Designing a minibinder for an HTH merR-type domain-containing protein from Chloroflexota

Target: MSARKPNENQDRPTSNMLTTGEVARIFQVSTSTVSRWSKQGILKAQVSPRGARRFRREDVAVLYLDKAIQKYLKGKAK

Starting binder: SKKNKKLKKIKKEIRIIIYLLGGEEAEELAAKLEEVEEEELLETLLTAAAEAAETSEAIMEKMKEFAEAIAS

This is the structural model for those sequences.
Amino acid sequence: MSARKPNENQDRPTSNMLTTGEVARIFQVSTSTVSRWSKQGILKAQVSPRGARRFRREDVAVLYLDKAIQKYLKGKAK
Amino acid sequence: SKKNKKLKKIKKEIRIIIYLLGGEEAEELAAKLEEVEEEELLETLLTAAAEAAETSEAIMEKMKEFAEAIAS
């Protein structure tokens, strides 16, 4: 007998979707910040059938790159 | 020491970008990233951009912009 099935063997994203927590960890911000980005349209979210927010890796990568570019260009923000 | 800290920050950025791109080769590129010097960062990033082109041209374009930003 077994209380649970243990073999969720995905320790890297193999799908094109990330959770709010994963996005927050990548950007080093709060999950509240990620949710705000979603509501503002800065980062498009998909809502799973269970109601959880998911984010496409492509959209996350574009946002991450935009922020990284601005960090290294410094003074080009406006 | 200042150059080492800048290099570490850039490698961290590239590693996260490689992680976001995914694919089976992403882990290999991340491992190569740990070994490269500043001169090879551009090549590593362009390799990752080529992988991204198969997924999204928008990401490829952004990665080229990032390479230019860190090369300047």

All structures and outcomes here are computed rather than measured, with each effect judged by comparing predicted interfaces.

1. Q: What do the binder substitutions Gly23Pro, Glu27Arg and Ala69Leu do together? A: The mutant ranks worse than the baseline, the best design so far, and is dropped. Originally, Ala69 in helix 4 rests against target Leu73, while Gly23 in a loop and Glu27 in helix 2 make no lasting target contact. The mutant cannot be placed reliably. Proline may strain the loop, or leucine may crowd the interface, but the effects cannot be separated.

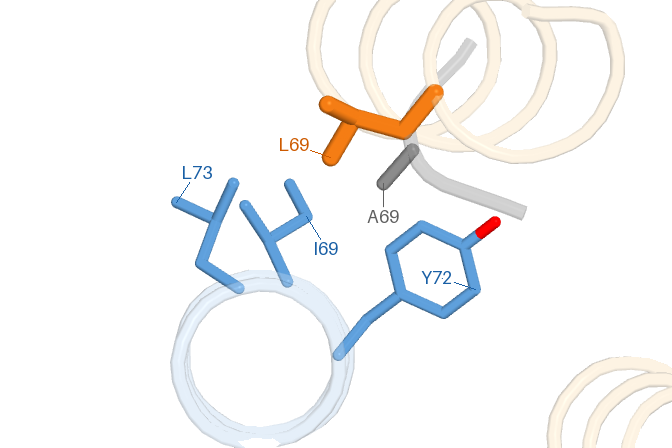
Ala69Leu is shown near target Ile69, Tyr72 and Leu73, with the old side chain gray, the new one orange and target residues blue. Only one of the repeated predictions is pictured each time, with dashes for its possible hydrogen bonds; a bond that most other predictions lack is treated as absent in the text.

2. Q: Does Leu21Gln, in binder helix 1, change anything? A: Predicted binding is essentially unchanged, so the baseline stays. Neither the nonpolar leucine nor the polar glutamine steadily engages the target, which probably explains the tolerance.

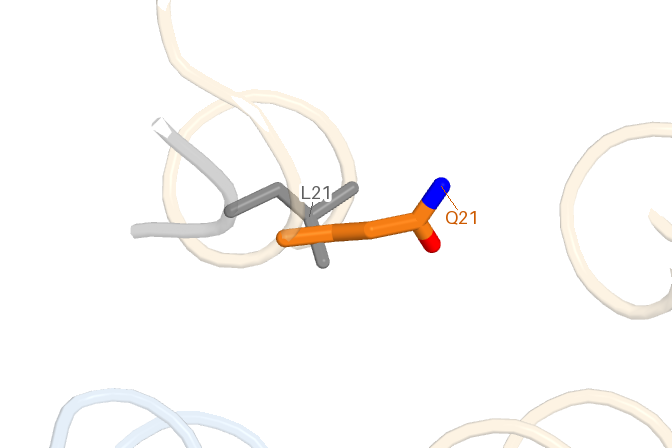
Leu21Gln is shown, with no target residue close enough to draw.

3. Q: What about Glu27Arg alone? A: It ranks about the same and is not kept. Neither charge makes steady contact with the target, although the pose shifts and binder Ile59 trades target Glu58 for Val62 and Leu65. This substitution alone does not account for the first mutant's decline.

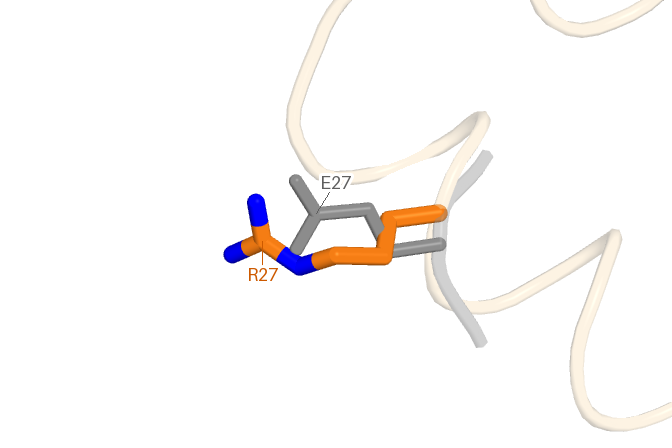
Glu27Arg is shown with the old binder laid onto the new pose and no target residue in range.

4. Q: How does Glu65Val, in binder helix 4, fare? A: It is predicted to bind better and becomes the baseline. Both side chains lie against target Ile69, but valine offers a wholly nonpolar surface, which plausibly suits isoleucine better than a charged neighbor does. Binder Ile59 also picks up a contact with target Val62.

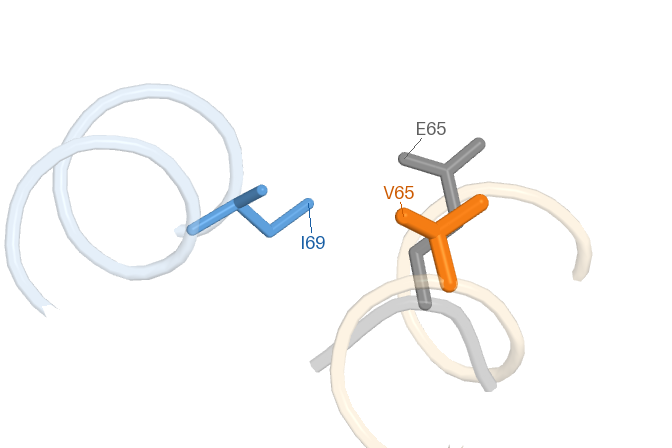
Glu65Val is shown beside target Ile69.

5. Q: What follows from Ile16Trp, Tyr19Leu and Leu20Tyr in binder helix 1? A: Predicted binding is sharply reduced, and the baseline stands. Before the change, Ile16 leans on target Tyr64, and Leu20 nestles among target Ile26, Val60, Ala61 and Tyr64. Binder residues 19 and 20 also make backbone hydrogen bonds to target Arg57. No dependable pose emerges afterward. The larger rings may overfill this snug region, though no single substitution can be blamed.

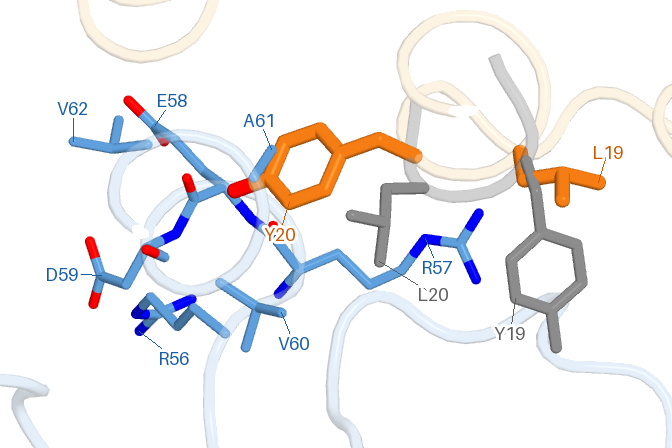
Leu20Tyr and Tyr19Leu are laid onto the earlier design's pose, near target residues including Arg57, Val60 and Ala61.

6. Q: What happens with Glu13Arg, Glu27Lys and Phe66Tyr in the binder? A: The mutant ranks far worse and is set aside. Glu13, in helix 1, hydrogen bonds to target Tyr64 and forms a salt bridge with target Lys71. Arginine loses both bonds and brings a positive charge near that lysine. In the shifted pose, Tyr66 in helix 4 loses phenylalanine's contacts with target Ala68 and Ile69, and Lys27 lacks Glu27's faint contact with target Arg12. Charge repulsion is a likely contributor, but it is not isolated.

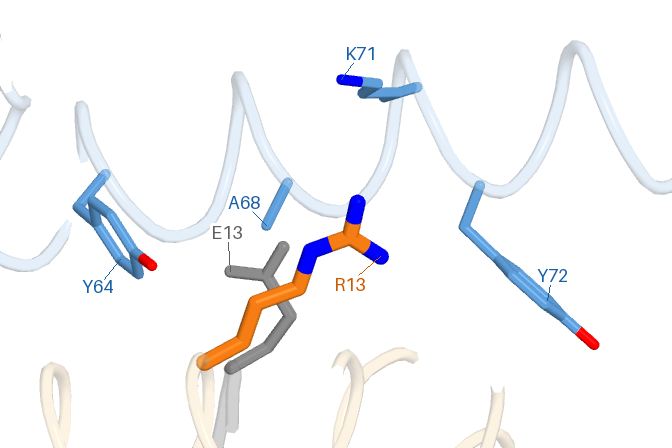
Glu13Arg is shown with target Tyr64, Ala68, Lys71 and Tyr72.

7. Q: And if the binder carries Glu13Asp? A: Predicted binding is improved, making this the new baseline. Aspartate preserves the hydrogen bond to target Tyr64 and the salt bridge with target Lys71, and adds a hydrogen bond to target Tyr72. Shorter by one carbon, it seems to hold the same negative charge where both tyrosines can reach it.

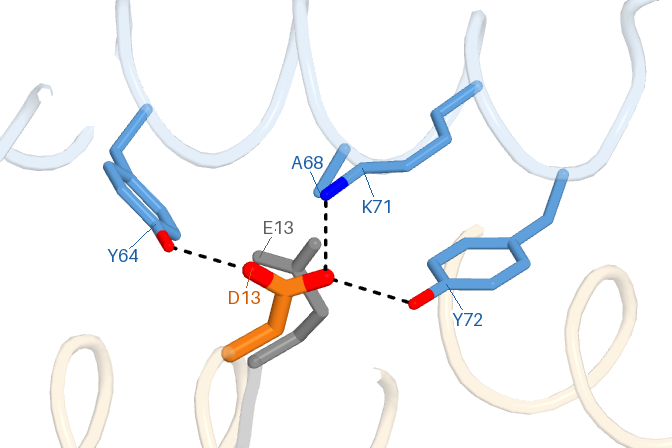
Glu13Asp is shown with target Tyr64, Ala68, Lys71 and Tyr72.

8. Q: Does Thr47Glu, in binder helix 3, matter? A: The ranking holds about level, and threonine stays. Neither residue has a lasting contact with the target, so the added charge apparently finds no partner.

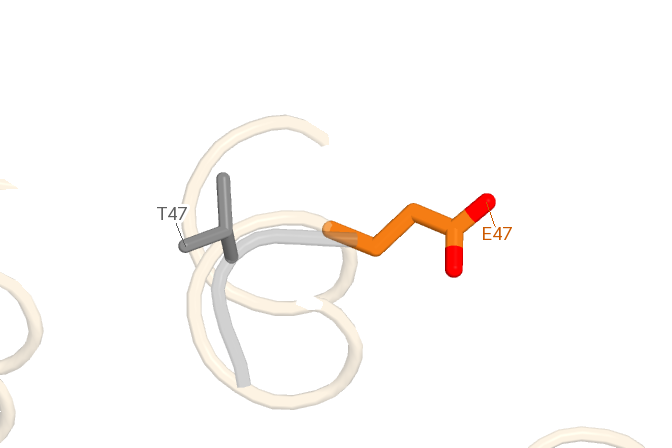
Thr47Glu is shown, with no target residue near enough to appear.

9. Q: What is the effect of Ala58Glu in binder helix 4? A: Predicted binding is about the same, so the substitution is not carried forward. Glutamate reaches target Val62, which alanine does not. Valine's side chain offers no charge or hydrogen bond in return, perhaps explaining why the extra contact brings no clear gain.

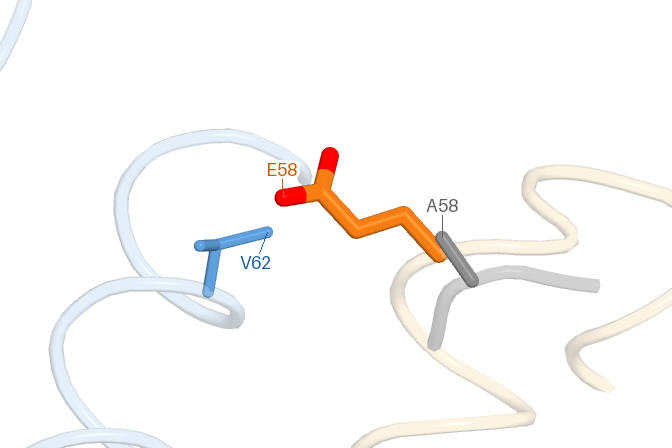
Ala58Glu is shown beside target Val62.

10. Q: How does Ile10Trp, in binder helix 1, compare? A: It is predicted to diminish binding, and isoleucine is retained. Both residues sit against target Tyr72, so the contacts do not explain the decline. The broad, rigid tryptophan ring may simply fit less comfortably.

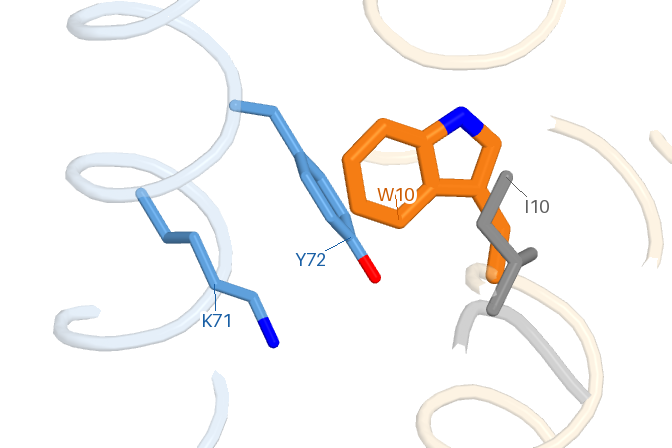
Ile10Trp is shown near target Lys71 and Tyr72.

11. Q: What does Ala69Gly do near the binder's C terminus? A: This mutant ranks worse, leaving the baseline in place. Alanine's methyl group meets target Leu73, whereas glycine only grazes target Leu73 and Lys76. Removing the methyl probably costs nonpolar contact and may also loosen the helix.

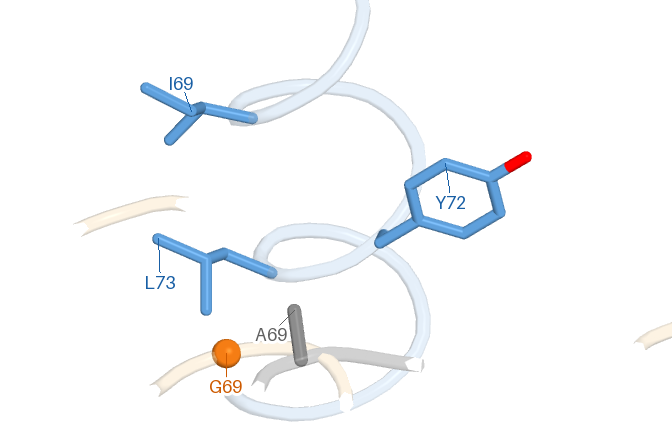
Ala69Gly is shown with target Ile69, Tyr72 and Leu73.

12. Q: What comes of combining Val36Ala, Phe66Ile and Ile70Val in the binder? A: The mutant is predicted to bind worse and is not adopted. In helix 4, Phe66 spans target Leu65, Ala68, Ile69 and Tyr72, but isoleucine reaches only Ile69. Val70 loses Ile70's contact with target Tyr72, while loop position 36 has no steady contact either way. Thinner packing along helix 4 is a plausible cause, though the substitutions' shares are unknown.

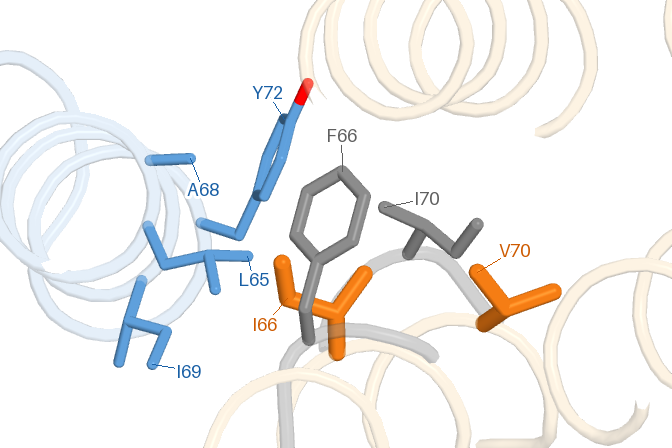
Phe66Ile and Ile70Val are shown with target Leu65, Ala68, Ile69 and Tyr72.

13. Q: What if Phe66Ile comes with Lys6Met and Lys12Arg, both in binder helix 1? A: The combination is predicted to boost binding, and all three substitutions enter the baseline. Met6 settles against target Tyr72, where lysine has no steady contact. Arg12 brushes target Gln28, as lysine does, and also Tyr64. The pose shifts, and Ile66 gives up phenylalanine's contacts. Binder Ala49 and Ala50 in helix 3 now meet target Leu65, and binder Leu21 reaches target Ala61. The new arrangement may outweigh the losses, but no one substitution can be credited.

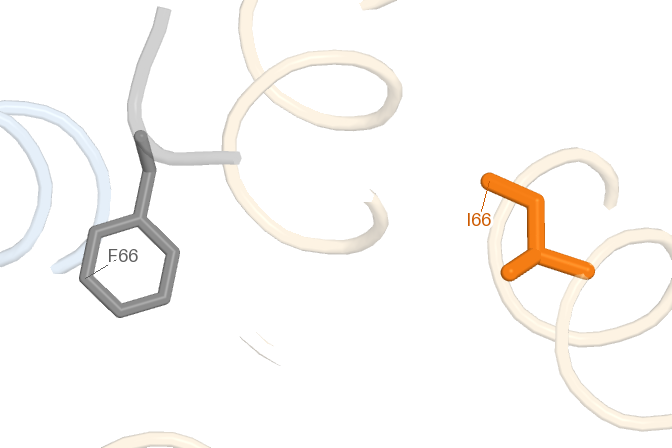
Phe66Ile is shown with the old binder laid onto the new pose and no target residue close enough to draw.

14. Q: What happens when Val65Glu restores the binder's original residue? A: Predicted binding is effectively unchanged, and valine remains. In the current pose, neither side chain steadily touches the target. Valine's earlier advantage therefore seems to depend on facing target Ile69.

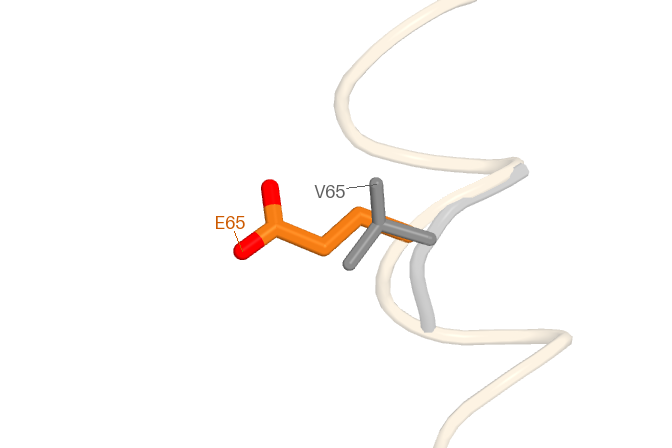
Val65Glu is shown, with no target residue in range.

15. Q: How does Gly22Tyr, in the loop after binder helix 1, turn out? A: It ranks far worse and is discarded. Neither residue engages the target directly. Elsewhere, binder Ala50 loses target Leu65, and binder Ser56 loses its backbone hydrogen bond to target Glu58, while binder Leu46 gains target Tyr72. The turn may need backbone angles that glycine adopts easily, although the contacts alone do not explain so large a drop.

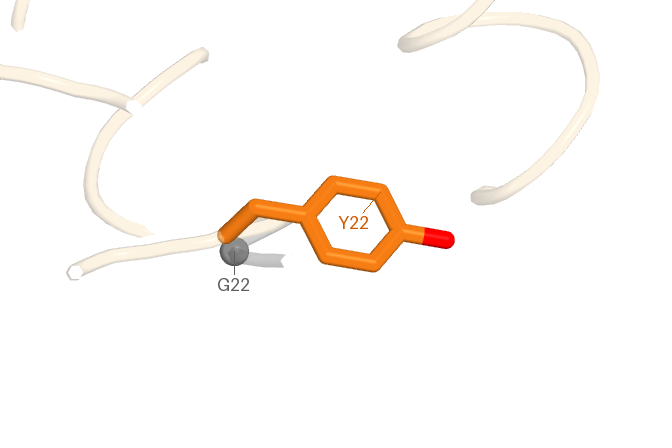
Gly22Tyr is shown, with no target residue near enough to appear.

16. Q: What do Asp13Leu, Leu20Met and Ala53Ile do to the binder? A: Predicted binding is greatly reduced, so the baseline is kept. There, Asp13 bonds with target Tyr64, Lys71 and Tyr72, Leu20 fits against target Ile26, Val60 and Ala61, and the loop residue Ala53 skims target Leu65. The mutant's placement is too uncertain to assign contacts. Leucine cannot supply aspartate's polar bonds, a likely cost, but the other substitutions may also contribute.

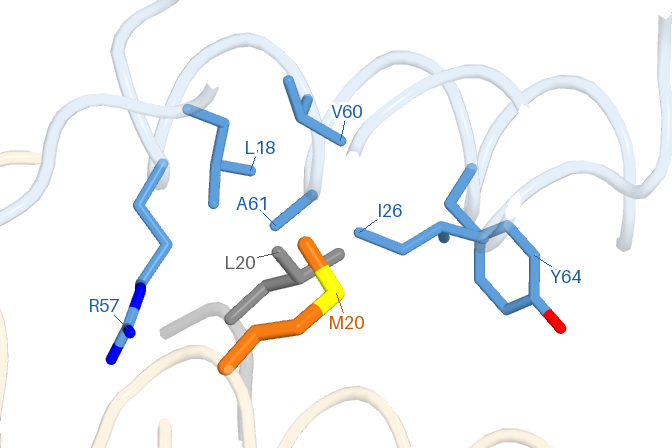
Leu20Met is shown with target Leu18, Ile26, Arg57, Val60, Ala61 and Tyr64.

17. Q: What does Asp13Met do by itself? A: The binder is predicted to bind far worse, and aspartate stays. Methionine touches target Tyr64 and Ala68 but loses the hydrogen bonds to both tyrosines and the salt bridge with target Lys71. The pose shifts, and binder Met6 and Lys9 part from target Tyr72. Nonpolar contact apparently cannot replace the acid, consistent with the arginine and leucine mutants at this position.

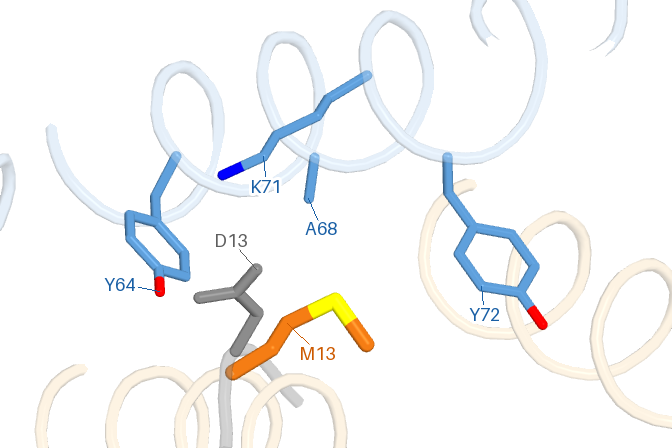
Asp13Met is shown with target Tyr64, Ala68, Lys71 and Tyr72.

The best design overall is mutant 13, carrying Lys6Met, Lys12Arg, Glu13Asp, Glu65Val and Phe66Ile. It ranks far better than the starting binder, and its interface is predicted with confidence.

Final binder: SKKNKMLKKIKRDIRIIIYLLGGEEAEELAAKLEEVEEEELLETLLTAAAEAAETSEAIMEKMKVIAEAIAS

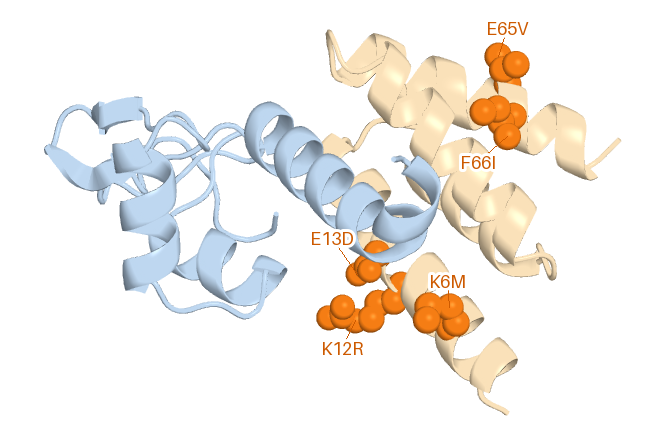
The whole final complex is shown with the target pale blue, the binder pale orange and side chains that differ from the start as orange spheres.

The predictions favor an acid at binder position 13, preferably aspartate, linking target Tyr64, Lys71 and Tyr72. Nonpolar side chains in binder helix 1 surround it: Met6 and Ile10 against target Tyr72, Ile16 and Ile17 against target Tyr64, and Leu20 against target Ile26, Val60 and Ala61. In the final pose, binder Leu46, Ala49, Ala50 and Ile59 cover target Leu65, and binder Glu43 pairs with target Lys76, though none of these binder positions is varied.

The predictions disfavor replacing the acid at binder position 13 with a nonpolar or positive residue, putting tryptophan at 10, or putting tyrosine in place of Gly22. Large rings at binder positions 16 and 20 also look risky, on the evidence of a combined mutant. Helix 4 preferences appear to depend on the pose: where they meet the target, the predictions favor valine over glutamate at binder position 65 and alanine over glycine at 69.